The target is profilin-1 (pfn-1) from Caenorhabditis elegans.

Target sequence: MSGWNAYIDTMTAAAPSIKRCAIVGAADGSVWARTEADNVFKASEEELKTFVALFNDVTQVPAKGADIEGVHYVVPRTEESLIFGKKENTGFFAVKTKSAVLIAVYEGPNEVAAQVRKAVESMQTYLNNAGY

Starting nanobody, numbered sequentially along the chain: EVQLVESGGGLVQPGGSLTLSCAASGFTFSDYALAWYRQAPGKKRELVAGISSGGSTVYMDSVKGRFTISRDNAKNSVYLQMNSLRAEDTAVYYCAAPLPPPYGYGFDYWGQGTLVTVSS

Structure prediction before any mutation:
């Protein structure tokens, strides 16, 4: 999905604290694009299928937390199309579009997390407006 | 009015134990994850432990196996049992909640904290 790699680059440029990210299909967790090479996003297809299914009822997620890349996160709260998790000095933001889920894993304090959220939500809006 | 009130801090010898408590009010406690943060002098605030509304937990690596976070939804309280305390655990400990409105990228509400000092 070489065209989708440009969206990965856009998100990582917008929030340099993003260490790994991916765009995956909302229905099945199939990987459309991800960070590669030294910063490969290392989630299995089975883990991603389970992860995107969390968006079927986000109100249940804070009770269980979420797992991505084999790491368990506490999910403090959710919004209709947003799940975010915290563990130590790391976290993730995940947003759902019509067809995809955008996942960004970052390191840093809460001040950095605001930049990450802005980057993924900006891309969410763009993809939704483009029909994705 | 949302309030988070920490208690249980104090002076303790290395190897000792303390239990921190946090009483919460002004929101539906059982709907949210809760966390303990700490901040040592000259350092940034760091997440020590978190507990989901259903009871699953996360810990920073340096406290795993020594600290236990727990919650009692009937008492609107969250606890941090701290065992095998070390000098590096000296910090102000904060109870934290992820309440609206959302400048919301973590646990945005916290109390005034309770001081834990570990020294011989």
């Amino acid at each position: 999905m070489s065209g989708w790699n440009a969206y990965i680059d856009t998100m990582t440029a917008a929030a340099p604290s993003i260490k790994r990210c991916a765009i995956v299909g909302a229905a099945d967790g199939s990987v459309w694009a991800r960070t590669e090479a030294d910063n490969v996003f290392k989630a299995s297809e089975e883990e991603l299928k389970t992860f995107v299914a969390l968006f079927n009822d986000v109100t249940q997620v804070p009770a269980k937390g979420a797992d991505i890349e084999g790491v368990h996160y506490v999910v403090p709260r959710t919004e209709e199309s947003l799940i975010f998790g915290k563990k130590e000095n790391t976290g993730f933001f995940a947003v759902k579009t019509k067809s995809a889920v955008l996942i960004a894993v970052y390191e840093g304090p809460n001040e950095v997390a605001a930049q990450v959220r802005k980057a993924v939500e900006s891309m969410q809006t763009y993809l939704n407006n483009a029909g994705y | 009015e949302v309030q988070l009130v920490e208690s249980g801090g104090g002076l303790v010898q290395p190897g000792g134990s303390l239990t921190l408590s946090c009483a919460a009010s002004g929101f539906t406690f059982s709907d949210y994850a809760l966390a303990w943060y700490r901040q040592a002098p000259g350092k940034k605030r760091e997440l020590v432990a978190g507990i989901s509304s259903g009871g699953s937990t996360v810990y920073m690596d340096s406290v795993k196996g020594r600290f236990t976070i727990s919650r009692d939804n009937a008492k609107n309280s969250v606890y941090l049992q701290m065992n095998s305390l070390r000098a590096e655990d000296t910090a102000v400990y904060y109870c934290a909640a992820p309440l609206p409105p959302p400048y919301g990228y973590g646990f945005d509400y916290w109390g005034q904290g309770t001081l834990v000092t570990v020294s011989s």

All structures and effects on binding described here were computed, not measured.

## Design 1: S30→D/Y103→T

Mutating the nanobody with S30→D in CDR1 and Y103→T in CDR3 left predicted binding as poor as before. Neither this design nor the starting one could be placed reliably on the target, so there were no contacts to compare. The starting sequence remained the running best.

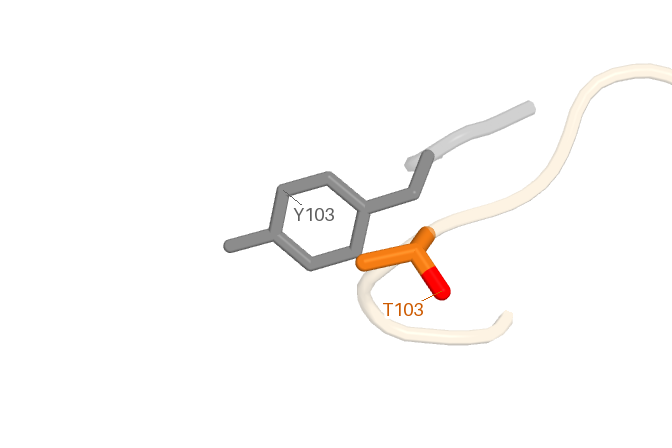
Y103→T, with no target residue near enough to draw; close-ups show the old side chain in gray, the new one in orange and target residues in blue. These views use one predicted model apiece and draw its polar contacts as dashes; the description keeps to bonds found in a majority of the models.

## Design 2: S56→D

On its own, S56→D in CDR2 made no difference to predicted binding. The added carboxylate was not enough to give the nanobody a defined position on the target, and it was not kept.

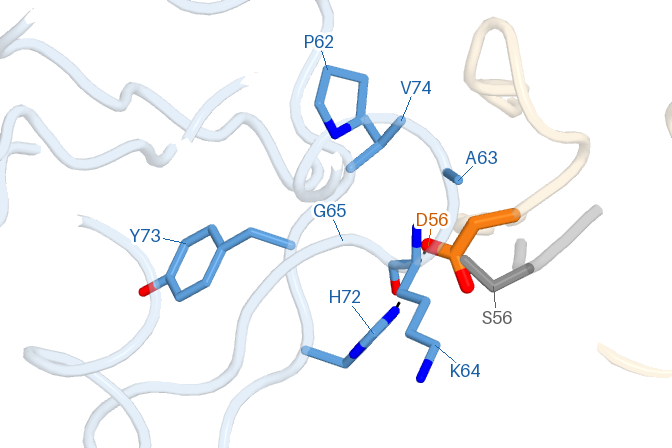
S56→D with target residues P62 to G65 and H72 to V74.

## Design 3: S56→D/L99→K/Y103→E

Combining S56→D with L99→K/Y103→E in CDR3 was predicted to improve binding greatly, and this became the running best. A defined complex emerged: the binder's D56 lay against target K64 and hydrogen-bonded to target H72, while the backbones of K99 and E103 hydrogen-bonded to target R77.

Acidic residues plausibly suit a surface bearing lysine and arginine. Since D56 alone had done nothing, at least one CDR3 mutation was apparently needed, though backbone bonds do not explain why those side chains would help.

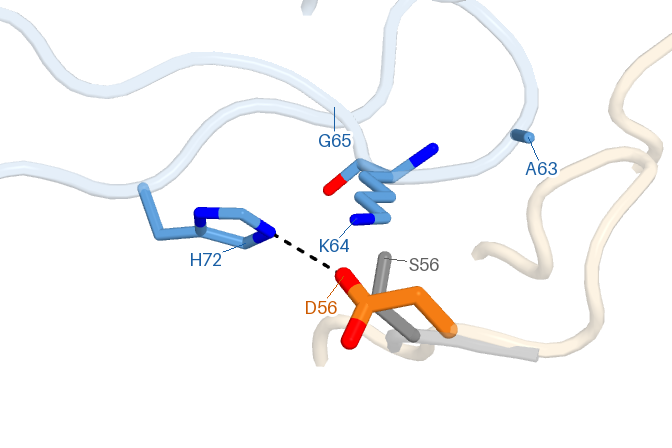
S56→D with target residues A63, K64, G65 and H72.

## Design 4: S30→D/P102→D

S30→D/P102→D was predicted to impair binding severely and was discarded. The binder's S30 had made no consistent contact, but the backbone of P102 had hydrogen-bonded to target R117. After mutation, the complex could no longer be modelled reliably. Proline restricts the backbone, so its loss may have loosened CDR3; an aspartate there might also be repelled by the target's nearby E79.

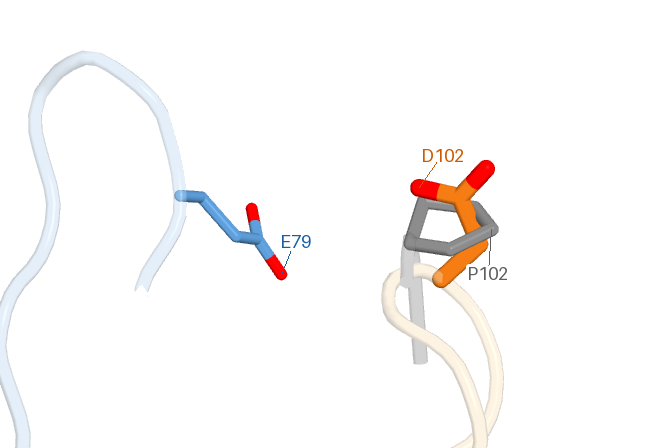
P102→D with target residue E79.

## Design 5: S30→D/D31→N/D56→S

In the prediction, S30→D/D31→N/D56→S probably impaired binding, so design 3 stayed the running best. Position 30 remained off the interface, and N31 only grazed target P62 and P76. Serine at 56 lost the hydrogen bond to target H72 and most of the contact with K64. The binder's L47 and V58 also came away from target K86 and H72, respectively. Losing D56 is the likeliest cause, although it was not isolated here.

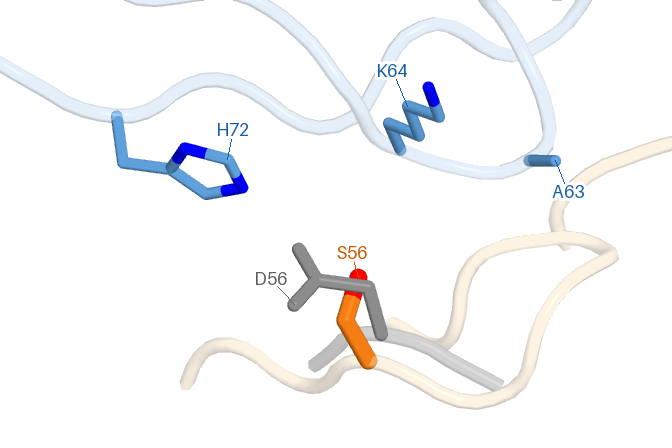
D56→S with target residues A63, K64 and H72.

## Design 6: S30→R

Predicted binding was essentially unchanged by S30→R, which was not carried forward. Neither serine nor the much longer, positively charged arginine engaged the target consistently, suggesting a tolerant position outside the interface.

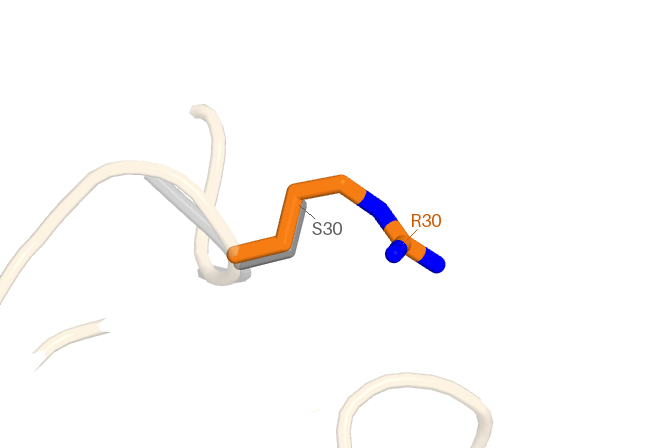
S30→R, with no target residue within drawing range.

## Design 7: S30→D/T57→I

The pair S30→D/T57→I was predicted to impair binding and was dropped. T57 in CDR2 had only brushed target H72, yet the mutant had no dependable binding orientation. So faint a contact does not explain the loss. Isoleucine may have disturbed the neighbouring D56 and V58, both of which rested on the target.

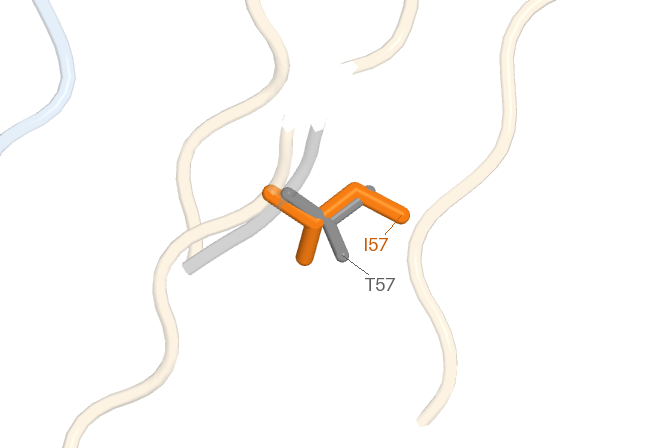
T57→I, with no target residue close enough to show.

## Design 8: S30→D/A33→V

With S30→D/A33→V, predicted binding was impaired, and design 3 remained the running best. A33 in CDR1 had sat against target P76, with a hydrogen bond joining their backbones; the mutant gave no trustworthy complex. Such a close approach probably leaves room for a methyl group but not for branched valine.

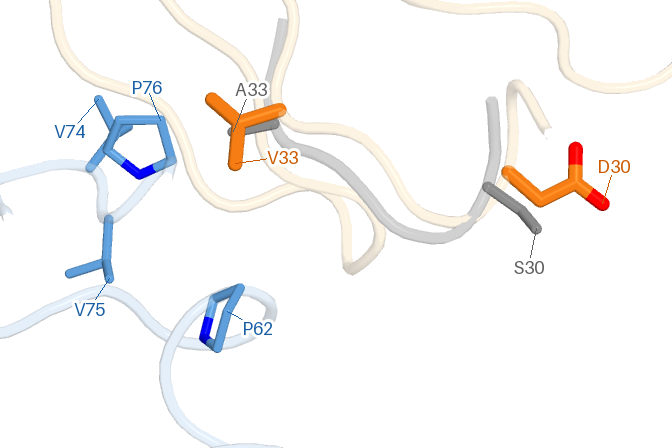
A33→V/S30→D with target residues P62, V74, V75 and P76.

## Design 9: S30→D/S52→G/P100→E/Y109→S

S30→D/S52→G/P100→E/Y109→S was predicted to improve binding by a wide margin, and all four mutations entered the running best. In CDR2, S52 had leaned on target A63 and hydrogen-bonded to its backbone. Glycine gave that up and only skimmed target P62 and V74, but the neighbouring S53 now packed against P62. Removing the side chain may have let the loop settle differently.

In CDR3, E100 touched target R77 as lightly as proline had, although its negative charge could complement the arginine. Positions 30 and 109 made no lasting contact before or after. No single mutation can take the credit, but the presence of D30 here suggests it was not the main problem in the earlier losses.

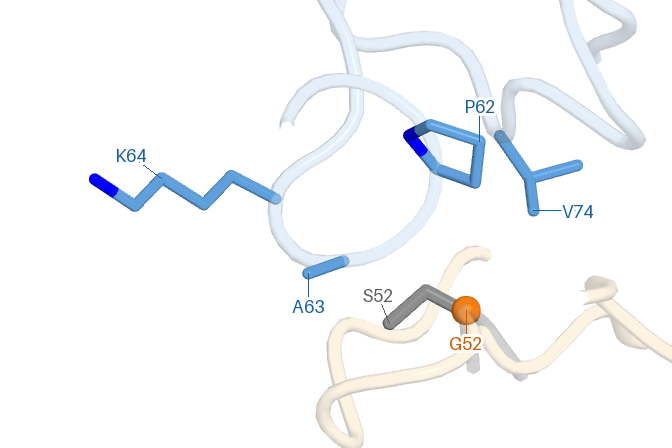
S52→G with target residues P62, A63, K64 and V74.

## Design 10: D31→V/G54→A

A slight impairment of binding was predicted for D31→V/G54→A, which was not retained. Valine, like aspartate, scarcely reached target P62, while A54 gained packing and a backbone-to-backbone hydrogen bond with target A63. New contacts also formed with target R77, F84 and K87.

Against these gains, the binder's S53 and P101 lost their packing on target P62 and E79, respectively, and P102 lost its bond to target R117. The interface seems to have shifted, at a small net cost.

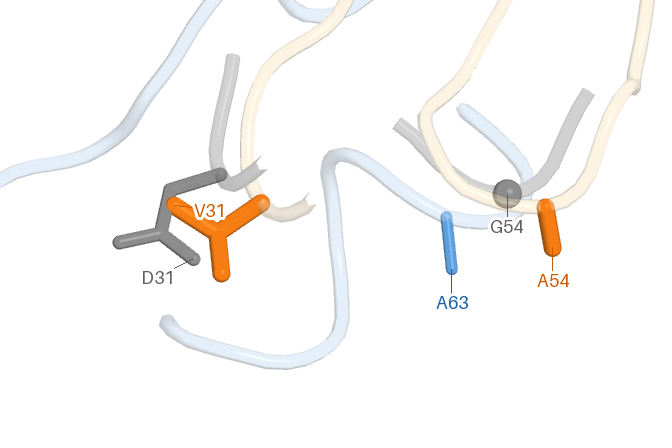
G54→A/D31→V with target residue A63.

## Design 11: G54→A

Taken alone, G54→A left predicted binding about where it was, and design 9 stayed the running best. Alanine rested on target A63, which glycine had hardly touched. The binder's V58 also reached target K87, and D108 hydrogen-bonded to target N110, without evident benefit. This points to D31→V, alone or in combination, as the source of the previous small loss.

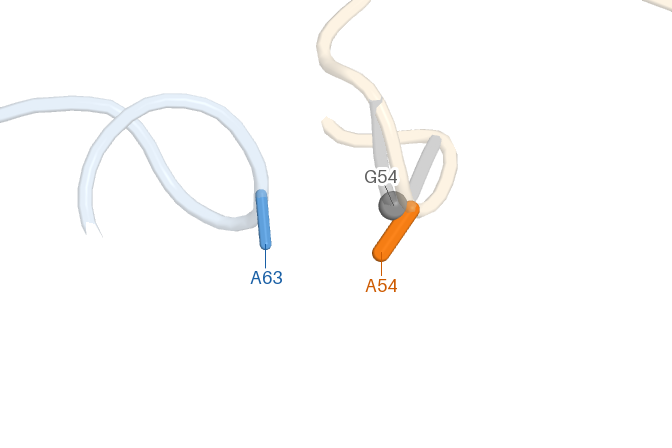
G54→A with target residue A63.

## Design 12: D31→T/I51→V/G55→D

D31→T/I51→V/G55→D had no appreciable effect on predicted binding and was set aside. Before and after mutation, these positions made only glancing contact with target P62, V74 and A63, respectively. Elsewhere, the binder's D56 and D108 gained hydrogen bonds to target A63 and N110. However, V58 left target H72 and Y73, and D61 lost its salt bridge to target K87. The gains and losses may have cancelled.

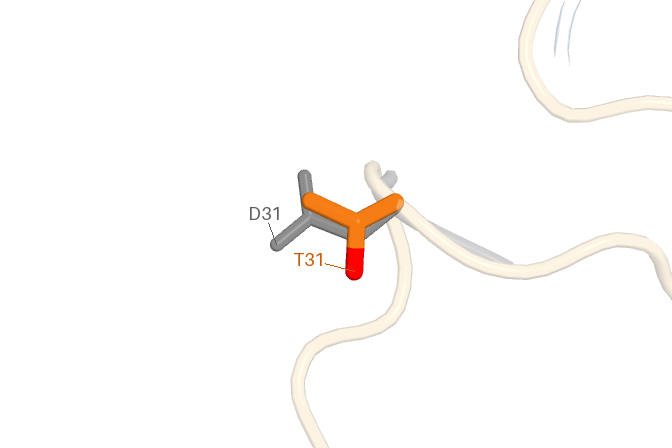
D31→T, with no target residue near enough to appear.

## Design 13: I51→V

By itself, I51→V was predicted to be roughly neutral for binding, leaving the running best unchanged. Both hydrophobic side chains just reached target V74, so the extra carbon seems to matter little. The binder's Y105 traded packing on target R117 for F93, and framework K44 picked up target P109.

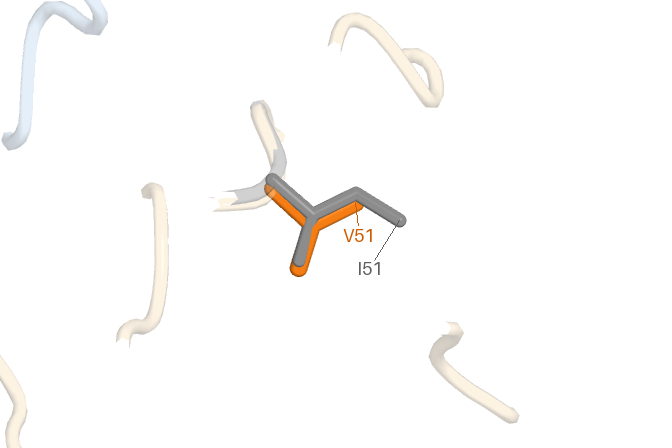
I51→V, with no target residue in drawing range.

## Design 14: S53→T/P101→A

S53→T/P101→A was predicted to impair binding sharply and was rejected. S53 had held CDR2 against target P62 and hydrogen-bonded to the backbones of P62 and A63, while P101 in CDR3 had lain against target R77 and E79. With both replaced, no reliable complex remained. Alanine lacks both the packing surface and the rigidity of the proline ring, but this design alone could not separate the two mutations.

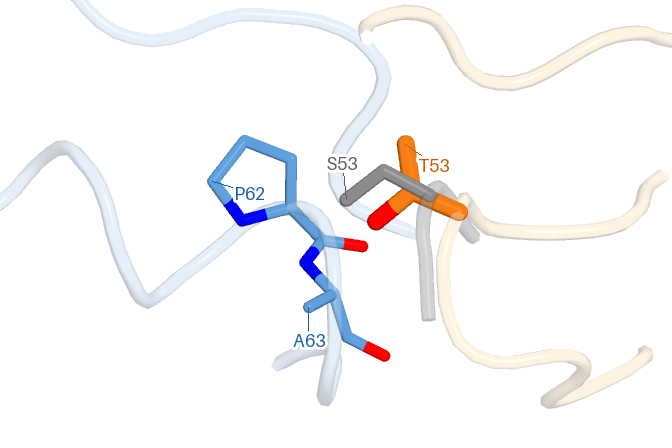
S53→T with target residues P62 and A63.

## Design 15: L34→M/S53→T/G54→A/S109→Y

Relative to design 9, L34→M/S53→T/G54→A/S109→Y was predicted to improve binding, making this the running best. T53 kept a hydroxyl and reproduced serine's interactions with target P62 and A63, which makes P101→A the likelier culprit in design 14. A54 settled on target A63, and V58 gained contact with target K87.

Positions 34 and 109 stayed clear of the target, and G54→A alone had given the same new contacts without benefit. The contacts therefore do not fully explain the improvement, which belongs to the combination.

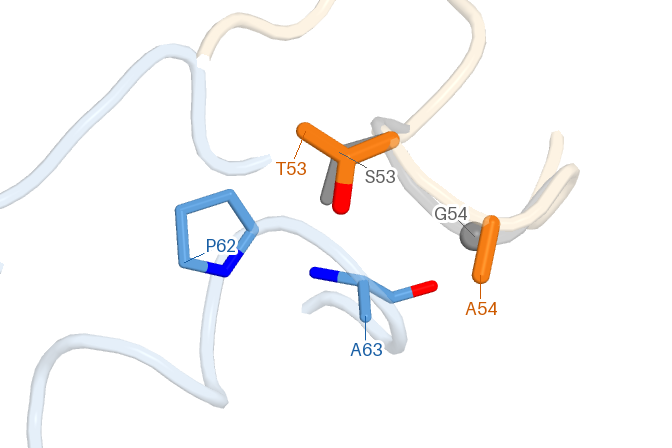
S53→T/G54→A with target residues P62 and A63.

## What this target wants from a binder

Design 15 was the best overall, with predicted binding far better than at the start and a confidently modelled interface. It carried S30→D/L34→M/S52→G/S53→T/G54→A/S56→D/L99→K/P100→E/Y103→E.

Final sequence: EVQLVESGGGLVQPGGSLTLSCAASGFTFDDYAMAWYRQAPGKKRELVAGIGTAGDTVYMDSVKGRFTISRDNAKNSVYLQMNSLRAEDTAVYYCAAPKEPPEGYGFDYWGQGTLVTVSS

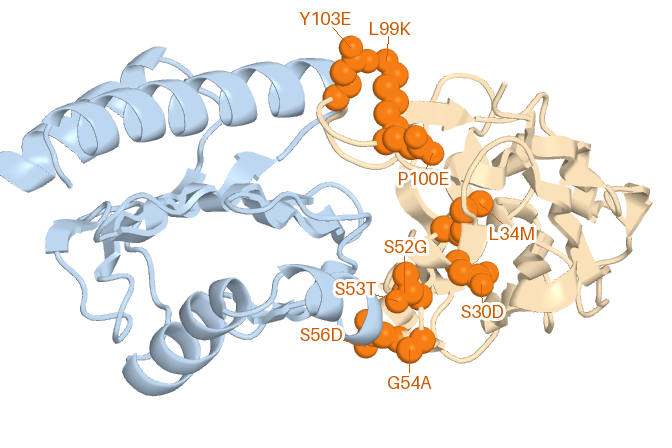
The whole final complex, with the target in pale blue, the binder in pale orange and side chains that differ from the start as orange spheres.

The predictions favor a compact CDR2 against target P62 and A63, with serine or threonine at binder position 53 and glycine or alanine at 54. Glycine at 52 belonged to a favored combination. They also favor aspartate at 56 beside target K64 and H72. The binder's hydrophobic V58 covered target H72 to V74, while framework L47 and D61 supplied packing and a salt bridge around target K87.

Around target P76 and R77, the predictions favor a small alanine at binder position 33 and a CDR3 that retains P101 and P102. That loop bonded to target R77 and R117 through its backbone, with the aromatic Y105 against the target helix bearing A113 and A114, and F107 against target V74, P76 and K86. The binder's K99, E100 and E103 were favored only as parts of combinations.

The mutations to avoid, each inferred from combined changes, appear to be replacing P101 or P102, enlarging A33, placing isoleucine at 57 and, less certainly, giving up D56. Single mutations at 30, 51 and 54 offered little, and extra contacts alone did not ensure better predicted binding.